# Fitting a nanobody to a helix and strand of trehalose 6-phosphate phosphatase

A binder must strip water from the surface it covers and compensate every polar group it buries. On this bacterial trehalose 6-phosphate phosphatase, the site combined a helix bearing both charged and nonpolar side chains with a strand whose backbone offered hydrogen bonds. The problem was to satisfy these different chemistries at once.

Target sequence: MLTIEAIERIKALAAARGPLLVASDLDGTLAPIVANASEARVPPGTLAVLDRIAQKAKVAVITGRDLNTARRMVPVEGVDVVGSHGLEASFDDPLIPGVDRVALSAALEQVEQQVITTVPSSFLHIERKAVSTAFHFRKAPDLEEPLRRALATLPDGLRLREGKMVLEVLPNAKAGKGVALTALIRRYRAKSMLVLGDDATDVAMFEAALEAARKEGLHVLLVGVAGGKETPPRIIELADLVVNSPAEALEALETLARALGV

Starting nanobody: QVQLQESGGGLEQPGGSLRLSCATSGVGVSVGSSGWYRQAPGKQRELVATFLSGGKINYADFVEGRFTISRDNAKNTVYLQMNGLRPEDTAVYYCHALARTEESETYHLYWGQGTQVTVSS

Predicted starting complex, target first:
């Protein structure tokens, strides 16, 4: 149950100067956390309320998940989806300037070809993702040294990330939920916004919202979703309202929808 | 499940020709890049030819214009036309493809089981 204070703050936001942006994280905020990430779902009630809010506001989901997965989780035409921390979006033009998806794909293919040519092993395991390529060597550890040599020089705009028995090539472009939110504020010309998030990657999103409030005078309401013991203290510190689950986040969204007359 | 199946290998005389085929199968499969490796007895595998997702084709230097890679996207099949065969071309030829199924969001590298090409001396 939302407090009377929370309800009044949401009503005040609904009455603020528009355009209104509703920006939300996906996992742990709108969709309950589940053991198998592929089975995570946004409740139908939450999808319905986002659809209603989209009649009066700009609604965007900002996630680290790839765009295709996120769109299947949020199949609502009035809601924009921003995946891969801003590097993918459901609209046609790129959200973050300077990221050319055709050039990125070509550059990743160049790296893959170099590896295939210089590491001649049927145990070579390559996984091409939406914005990156991973070279896995857990099943063939002897490939690590040849892979590192093949990847020592990369095309401009790419960098190497080391993981557990994996080397991954990905863009050097600045990305993140904070960068994505800042770009969305500009894209929608937002004057007010509701921002929902729950984990460490959402701290940057909250900080971007607060910076926009300071620099541009936007009316901002931050909703932290504190669904578990791993909620970062910074989320609680920055949030204007703290709810305890995606179900309570839905209550906040329903309150906003009613205040907007939808 | 993605599977690659080579065919077309066999025994030939020097100067002869063979055409290798590699069909990629799987429910809803989409193929990115594909190509051919070979491995002769006692030697390391070496790249022969690739067909990149954008249509660019690369050949190893030893091919010297004798082999032609092509692809039929409707059949998800890549071909290697081998002309002017030499005894040095004797090897097991493996196809490879970067592919995904409808259920997967990512492409993975797959290999065929290989087909033997033998050119008599």
């Amino acid at each position: 149950m939302l407090t009377i204070e929370a309800i009044e703050r949401i009503k005040a936001l609904a009455a603020a100067r528009g355009p209104l942006l509703v920006a939300s994280d996906l996992d742990g905020t709108l969709a309950p956390i589940v053991a198998n990430a592929s089975e995570a779902r946004v409740p139908p009630g939450t999808l319905a309320v986002l659809d209603r809010i989209a009649q009066k506001a700009k609604v965007a989901v900002i996630t680290g998940r790839d765009l295709n997965t996120a769109r299947r989780m949020v199949p609502v035409e009035g809601v924009d989806v921003v995946g891969s921390h801003g590097l993918e979006a459901s609209f046609d033009d790129p959200l973050i300037p300077g990221v050319d998806r055709v050039a990125l794909s070509a550059a990743l293919e160049q790296v893959e070809q170099q590896v295939i040519t210089t590491v001649p092993s049927s145990f070579l395991h390559i996984e091409r993702k939406a914005v990156s390529t991973a070279f896995h060597f857990r099943k063939a550890p002897d490939l690590e040294e040849p892979l590192r040599r093949a990847l020592a020089t990369l095309p401009d705009g790419l960098r190497l990330r080391e993981g557990k028995m994996v080397l991954e090539v990905l863009p050097n472009a600045k990305a993140g939920k904070g960068v994505a939110l800042t770009a969305l504020i500009r894209r929608y010309r937002a004057k007010s916004m509701l921002v929902l998030g729950d984990d460490a990657t959402d701290v940057a999103m909250f900080e971007a919202a607060l910076e926009a409030a300071r620099k541009e005078g936007l009316h901002v309401l931050l909703v932290g979703v504190a669904g578990g013991k791993e909620t970062p203290p910074r989320i609680i510190e920055l949030a204007d309202l703290v709810v305890n689950s995606p179900a309570e986040a839905l209550e906040a969204l329903e309150t906003l929808a009613r205040a907007l007359g939808v | 499940q993605v599977q690659l199946q080579e065919s077309g290998g066999g025994l030939e005389q020097p100067g002869g020709s063979l055409r290798l085929s590699c069909a990629t199968s799987g429910v809803g499969v989409s193929v990115g890049s594909s190509g051919w490796y070979r491995q002769a007895p006692g030697k390391q595998r070496e790249l022969v030819a690739t067909f990149l997702s954008g249509g660019k084709i690369n050949y190893a230097d030893f091919v010297e214009g004798r082999f032609t890679i092509s692809r039929d996207n409707a059949k998800n099949t890549v071909y290697l036309q081998m002309n002017g065969l030499r005894p040095e071309d004797t090897a097991v030829y493996y196809c490879h493809a970067l592919a995904r199924t409808e259920e997967s969001e990512t492409y993975h590298l797959y290999w065929g089981q290989g087909t033997q090409v033998t050119v008599s001396s």

Residues are numbered sequentially along each chain, without an antibody numbering scheme. Each step modified the best design so far, called the parent. All structures and effects described here are computed predictions, and none was measured in the laboratory.

## 1. Phenylalanine in place of Tyr107

The binder's Tyr107, in CDR3, formed a backbone-to-backbone hydrogen bond with Arg128 of the target strand. With phenylalanine, predicted affinity was essentially unchanged, and the parent was kept. The backbone bond survived, while the binder's Leu109 gained contact with target Ile116 and its Leu98 left target Ile126. The tyrosine hydroxyl appeared dispensable.

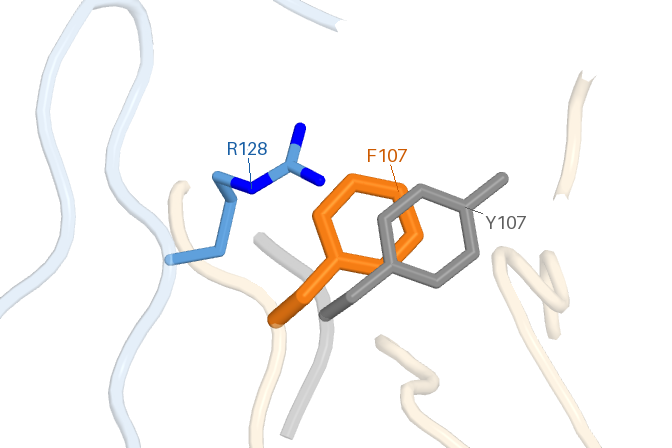
Phenylalanine in place of Tyr107 beside target Arg128, with the old side chain gray, the new one orange and target residues blue. Dashes in these pictures mark polar contacts in a single prediction; a bond that most other predictions lack is treated as absent in the text.

## 2. Threonine in place of Tyr107

The same binder residue, paired with target Arg128, became small and β-branched. This variant was a poorer predicted binder and was dropped. It could not be placed reliably on the target. Since phenylalanine had been tolerated, the ring may have helped support the pairing.

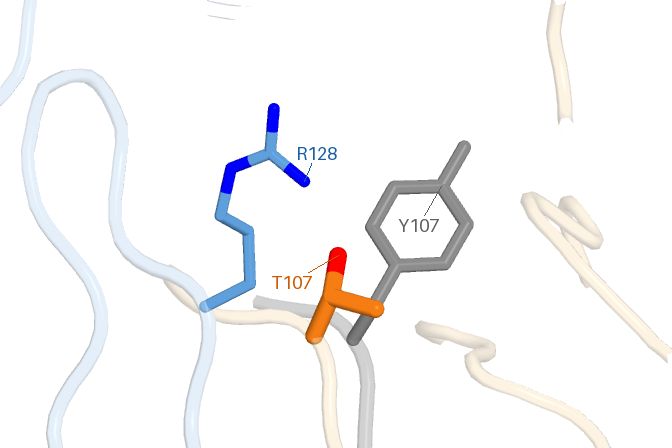
Threonine in place of Tyr107, with target Arg128.

## 3. Proline in place of Ser33

The binder's Ser33, in CDR1, only grazed Glu109 on the target helix. Proline came out ahead in the prediction, and this design became the parent. Its ring rested against that glutamate, probably offering a better nonpolar surface for the side chain's methylene groups.

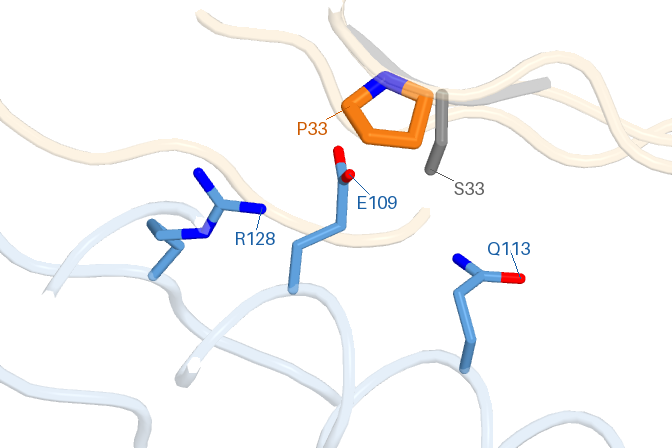
Proline in place of Ser33, with target Glu109, Gln113 and Arg128.

## 4. Isoleucine in place of Leu52, aspartate in place of Glu105, asparagine in place of Thr106

The binder's Leu52, in CDR2, now lay against target Gln113. In CDR3, Glu105 formed a salt bridge with target Arg72, close to the like-charged Asp66, and Thr106 hydrogen-bonded to target Glu127 and touched Lys129. Predicted affinity was lower, so the parent stayed.

Ile52 met target Glu109 instead, while Asp105 and Asn106 preserved the old contacts and Asp105 added a hydrogen bond to target Thr69. However, the binder's framework Tyr37 lost its hydrogen bond to the target's Ile116 backbone and its contact with Pro120, and binder Leu98 left target Ile126. The interface may have shifted, but no single replacement could be blamed.

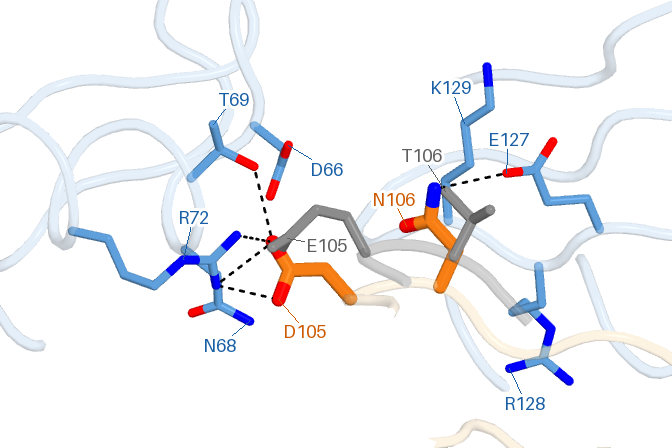
Asparagine in place of Thr106 and aspartate in place of Glu105, with target Asp66, Thr69, Arg72, Glu127 and Lys129.

## 5. Methionine in place of Leu98

The binder's Leu98, in CDR3, leaned on Ile126 of the target strand. Methionine was computed to be neutral and was not adopted at this step. It maintained the contact, suggesting that a flexible nonpolar chain could do leucine's job.

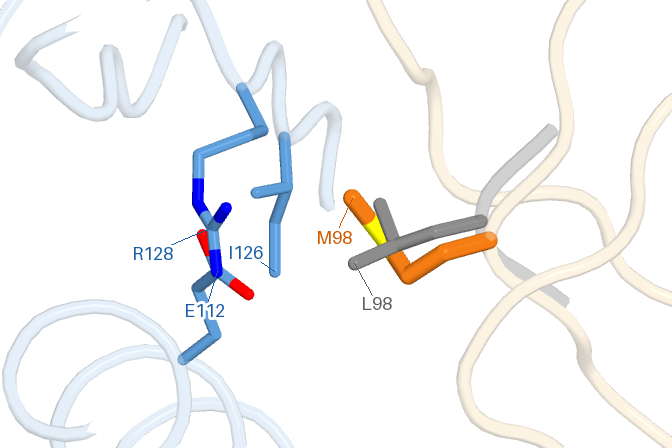
Methionine in place of Leu98, with target Glu112, Ile126 and Arg128.

## 6. Phenylalanine in place of Leu52

An aromatic ring replaced the binder's leucine next to Gln113 of the target helix. The variant was expected to be a weaker binder and was set aside. Phe52 reached both Glu109 and Gln113 on the target, but binder Tyr37 lost contact with target Pro120. The extra bulk may have nudged the nanobody out of position.

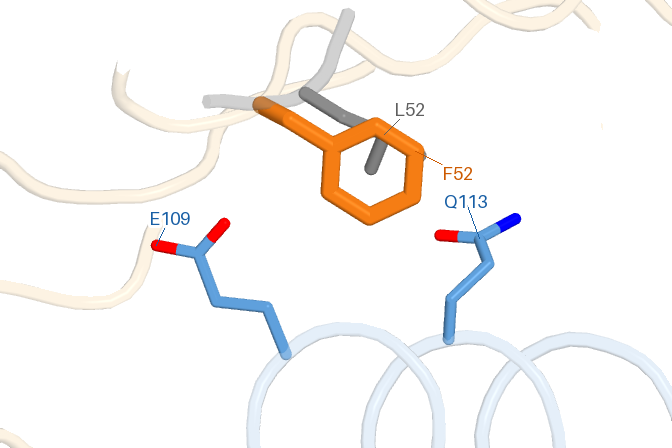
Phenylalanine in place of Leu52, with target Glu109 and Gln113.

## 7. Phenylalanine in place of Tyr107 and His108, isoleucine in place of Leu109

These binder residues ran along the target strand. Tyr107 paired with Arg128, His108 hydrogen-bonded to His125 and touched Glu127, and Leu109 paired with the Ile126 backbone while contacting Leu124 and Ile126. The combination fell far behind in the prediction and was discarded.

The backbone pairing persisted, but Phe108 could not hydrogen-bond to target His125, and Ile109 traded target Leu124 for Ile116. Binder Tyr37 also lost its hydrogen bond. Phe107 alone had been neutral, which cast suspicion on the other replacements.

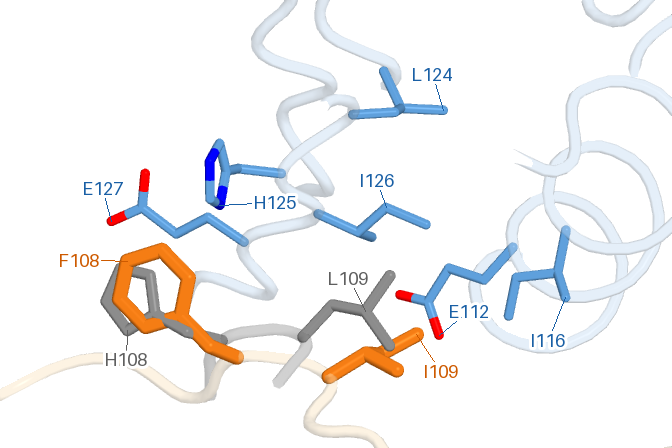
Isoleucine in place of Leu109 and phenylalanine in place of His108, with target Ile116, Leu124, His125, Ile126 and Glu127.

## 8. Alanine in place of Glu103

The binder's Glu103, in CDR3, had no lasting contact with the target. Alanine left predicted affinity about level, and the parent was retained. It made no steady contact either, so this position probably contributed little.

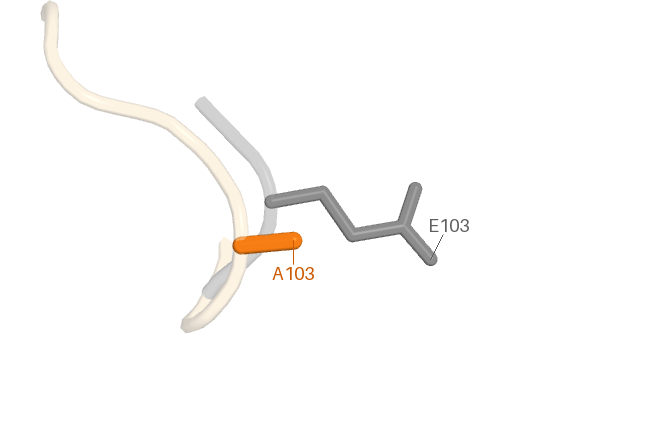
Alanine in place of Glu103, with no target residue near enough to draw.

## 9. Arginine in place of Ser53, glutamate in place of Thr106, valine in place of Leu109

The binder's Ser53, in CDR2, hydrogen-bonded to target Glu109 through both backbone and side chain. Thr106 bonded to target Glu127, and Leu109 sat against target Leu124 and Ile126. The result was a much poorer predicted binder and was rejected.

No dependable complex emerged. Glu106 might have repelled target Glu127, and arginine might not have fitted serine's niche, but these effects were not separated.

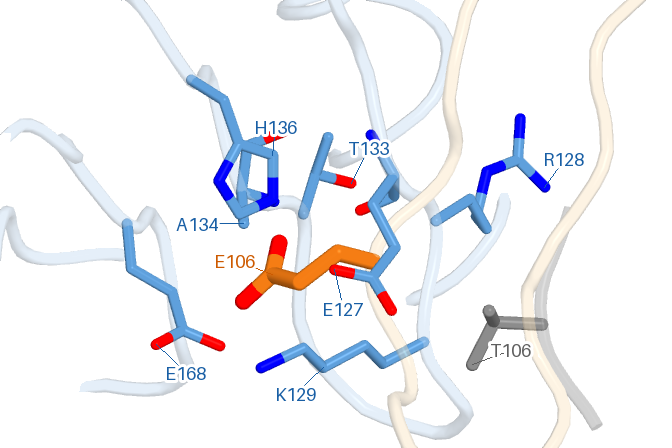
Glutamate in place of Thr106, overlaid on the parent's pose, with target Glu127, Arg128 and Lys129.

## 10. Isoleucine in place of Leu98

The binder's leucine against target Ile126 was exchanged for its isomer. This replacement was computed to be unfavorable and was not kept. Ile98 touched target Glu112 instead, and binder Trp111 lost contact with target Ser122. Branching nearer the backbone seemed to cost the reach that leucine and methionine shared.

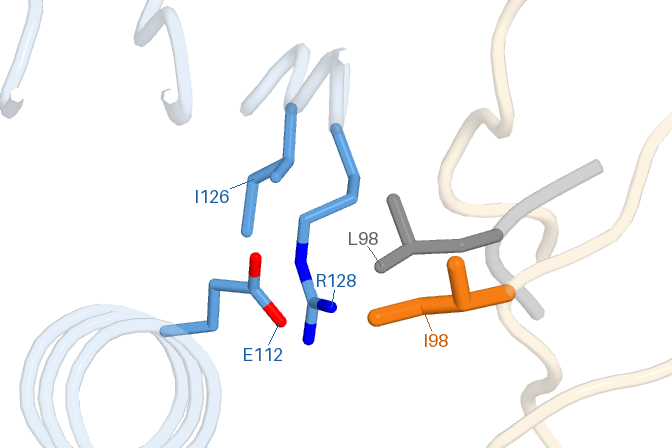
Isoleucine in place of Leu98, with target Glu112, Ile126 and Arg128.

## 11. Leucine in place of Pro33

The binder's Pro33 rested on target Glu109. Leucine came out about even in the prediction, so proline stayed. Leu33 contacted both Glu109 and Ile116 on the target, although binder His108 lost its hydrogen bond to target His125. The tie suggested that proline's advantage over serine lay more in nonpolar contact than in rigidity.

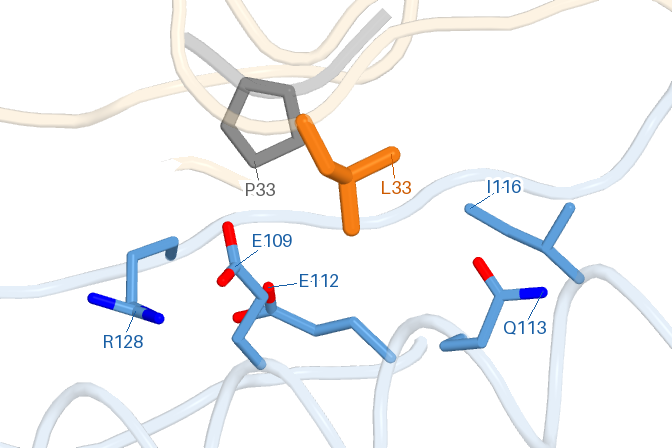
Leucine in place of Pro33, with target Glu109, Gln113 and Ile116.

## 12. Glutamate in place of His96, leucine in place of Glu105, asparagine in place of His108

In the binder's CDR3, His96 touched target Ile116, Glu105 paired with target Arg72, and His108 engaged target His125 and Glu127. Together the replacements lowered predicted affinity, and the parent stood.

Glu96 put a charge against the nonpolar Ile116. Leu105 met target Asn68 but gave up the salt bridge, and Asn108 kept the His125 bond while losing Glu127. Any of these could have contributed.

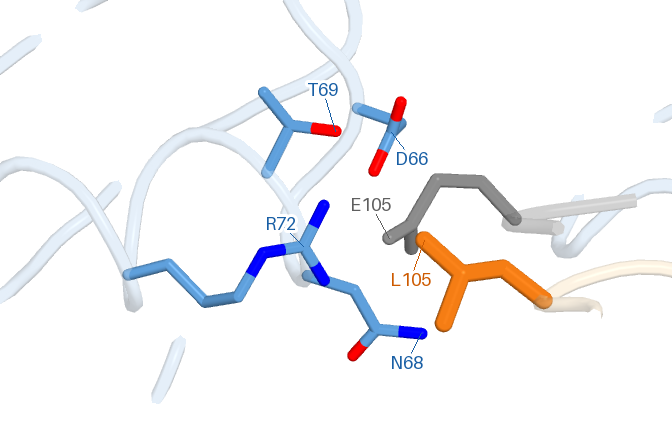
Leucine in place of Glu105, with target Asp66, Asn68, Thr69 and Arg72.

## 13. Threonine in place of Leu52, aspartate in place of Tyr107, lysine in place of His108

These binder residues had contacted the target's Gln113, its Arg128, and its His125 and Glu127, respectively. The variant was expected to be a far weaker binder and went no further.

Its position on the target was uncertain. Although the new charges looked complementary to Arg128 and Glu127, the ring at binder position 107 was gone, which may have been one of several costs.

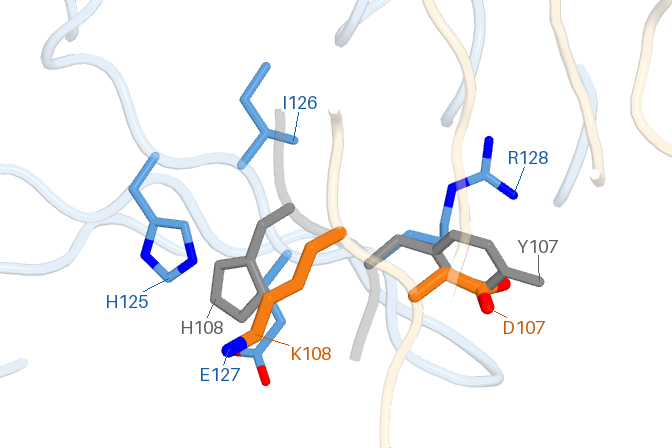
Aspartate in place of Tyr107 and lysine in place of His108, with target His125, Glu127 and Arg128.

## 14. Tyrosine in place of Glu105, arginine in place of Tyr107, phenylalanine in place of His108

The binder's Glu105 had formed the salt bridge with target Arg72, Tyr107 had paired with target Arg128, and His108 had bonded to target His125. Predicted affinity was much lower, leaving the parent in place.

Tyr105 touched target Asn68 and hydrogen-bonded to Arg72, but offered no countercharge. Arg107 kept the backbone bond while bringing a positive charge near target Arg128. Phe108 touched His125 without bonding to it, and binder Thr106 lost target Glu127. The penalty was plausibly shared.

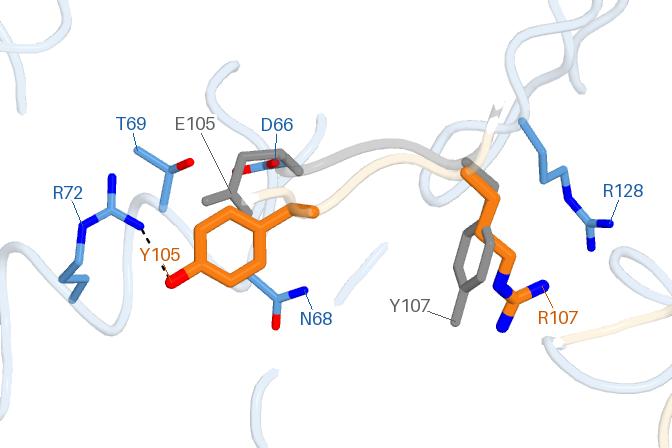
Tyrosine in place of Glu105 and arginine in place of Tyr107, with target Asn68, Arg72 and Arg128.

## 15. Asparagine in place of Tyr107

A small amide replaced the binder's ring at the backbone pairing with target Arg128. It came out behind in the prediction and was dropped. The backbone bond remained, but binder Leu98 moved from target Ile126 to Arg128, and binder Tyr37 lost its hydrogen bond and its Pro120 contact. As with threonine, the result suggested that the ring helped hold the interface in position.

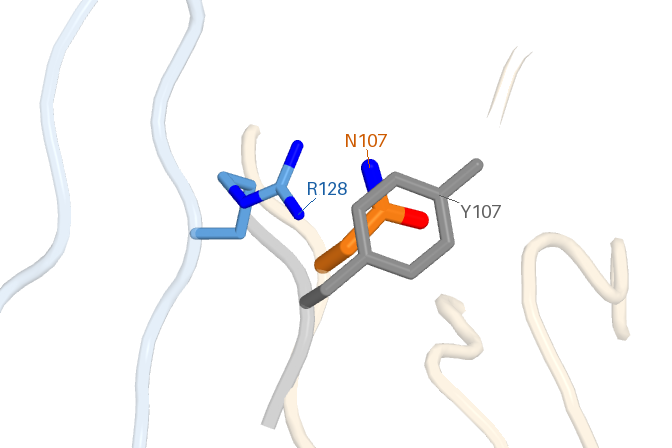
Asparagine in place of Tyr107, with target Arg128.

## 16. Glutamate in place of Leu98

An acid replaced the binder's leucine against target Ile126. This was computed to be strongly unfavorable and was rejected. No trustworthy bound arrangement was found. A carboxylate would probably have been costly to bury against isoleucine, especially near target Glu112.

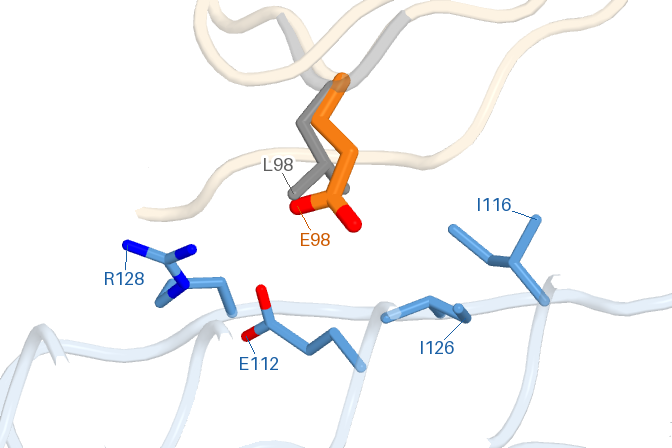
Glutamate in place of Leu98, overlaid on the parent's pose, with target Glu112, Ile116, Ile126 and Arg128.

## 17. Isoleucine in place of Ser30, methionine in place of Leu98, asparagine in place of Leu109

The binder's Ser30, in CDR1, made no steady target contact. Leu98 touched target Ile126, and Leu109 contacted target Leu124 and Ile126 while pairing with the latter's backbone. This variant was a better predicted binder and became the parent.

Ile30 made no steady contact either, and Met98 stayed on Ile126. Asn109 retained the backbone pairing and added side-chain hydrogen bonds to the backbone of target Leu124 and Ile126. Binder Tyr107, His108 and Trp111 gained contact with target Arg128, His125 and Ile116, respectively, and Glu105 no longer sat close to target Asp66, although Tyr37 and Thr106 lost their hydrogen bonds. Because Met98 alone had been neutral, the new amide was a plausible source of the gain, but it was never tested alone.

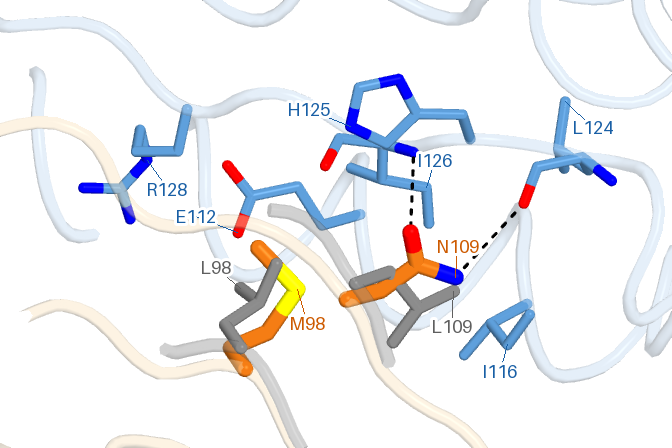
Asparagine in place of Leu109 and methionine in place of Leu98, with target Ile116, Leu124, His125, Ile126 and Arg128.

## What the predictions favored at this site

The best design carried Ile30, Pro33, Met98 and Asn109. Its predicted affinity was far higher than the starting nanobody's, and its interface was modelled with confidence.

Final nanobody: QVQLQESGGGLEQPGGSLRLSCATSGVGVIVGPSGWYRQAPGKQRELVATFLSGGKINYADFVEGRFTISRDNAKNTVYLQMNGLRPEDTAVYYCHAMARTEESETYHNYWGQGTQVTVSS

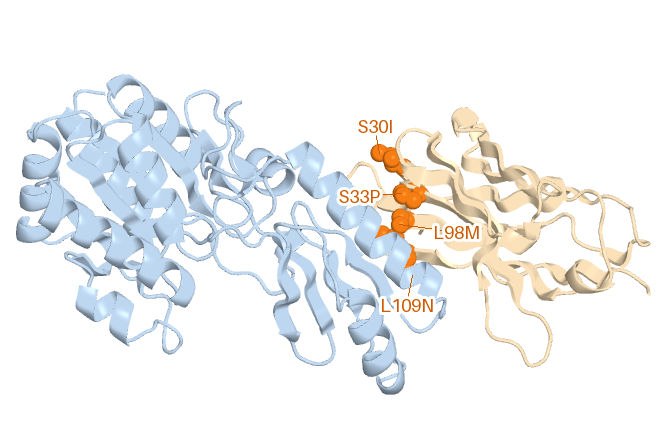
The whole final complex, with the target pale blue, the binder pale orange and side chains that differ from the start as orange spheres.

The predictions favored a CDR3 whose positions 107 and 109 paired with the backbone of target Arg128 and Ile126. Position 107 suited an aromatic ring, and position 98 suited leucine or methionine against Ile126. The best design also had an amide at 109 bonding to the target backbone, histidine at 108 bonding to target His125, and glutamate at 105 bonding to target Asn68, although these positions were varied only in combinations.

Along the target helix, the predictions favored proline or leucine at binder position 33 against Glu109, and leucine over phenylalanine at 52 against Gln113. Binder Ser53 supplied hydrogen bonds to that glutamate, while Tyr37, His96 and Trp111 covered target Ile116.

The predictions argued against small polar residues at binder position 107, an acid or β-branching at 98, and aromatic bulk at 52. Combinations that put phenylalanine at 108, removing its hydrogen bond, were also strongly disfavored.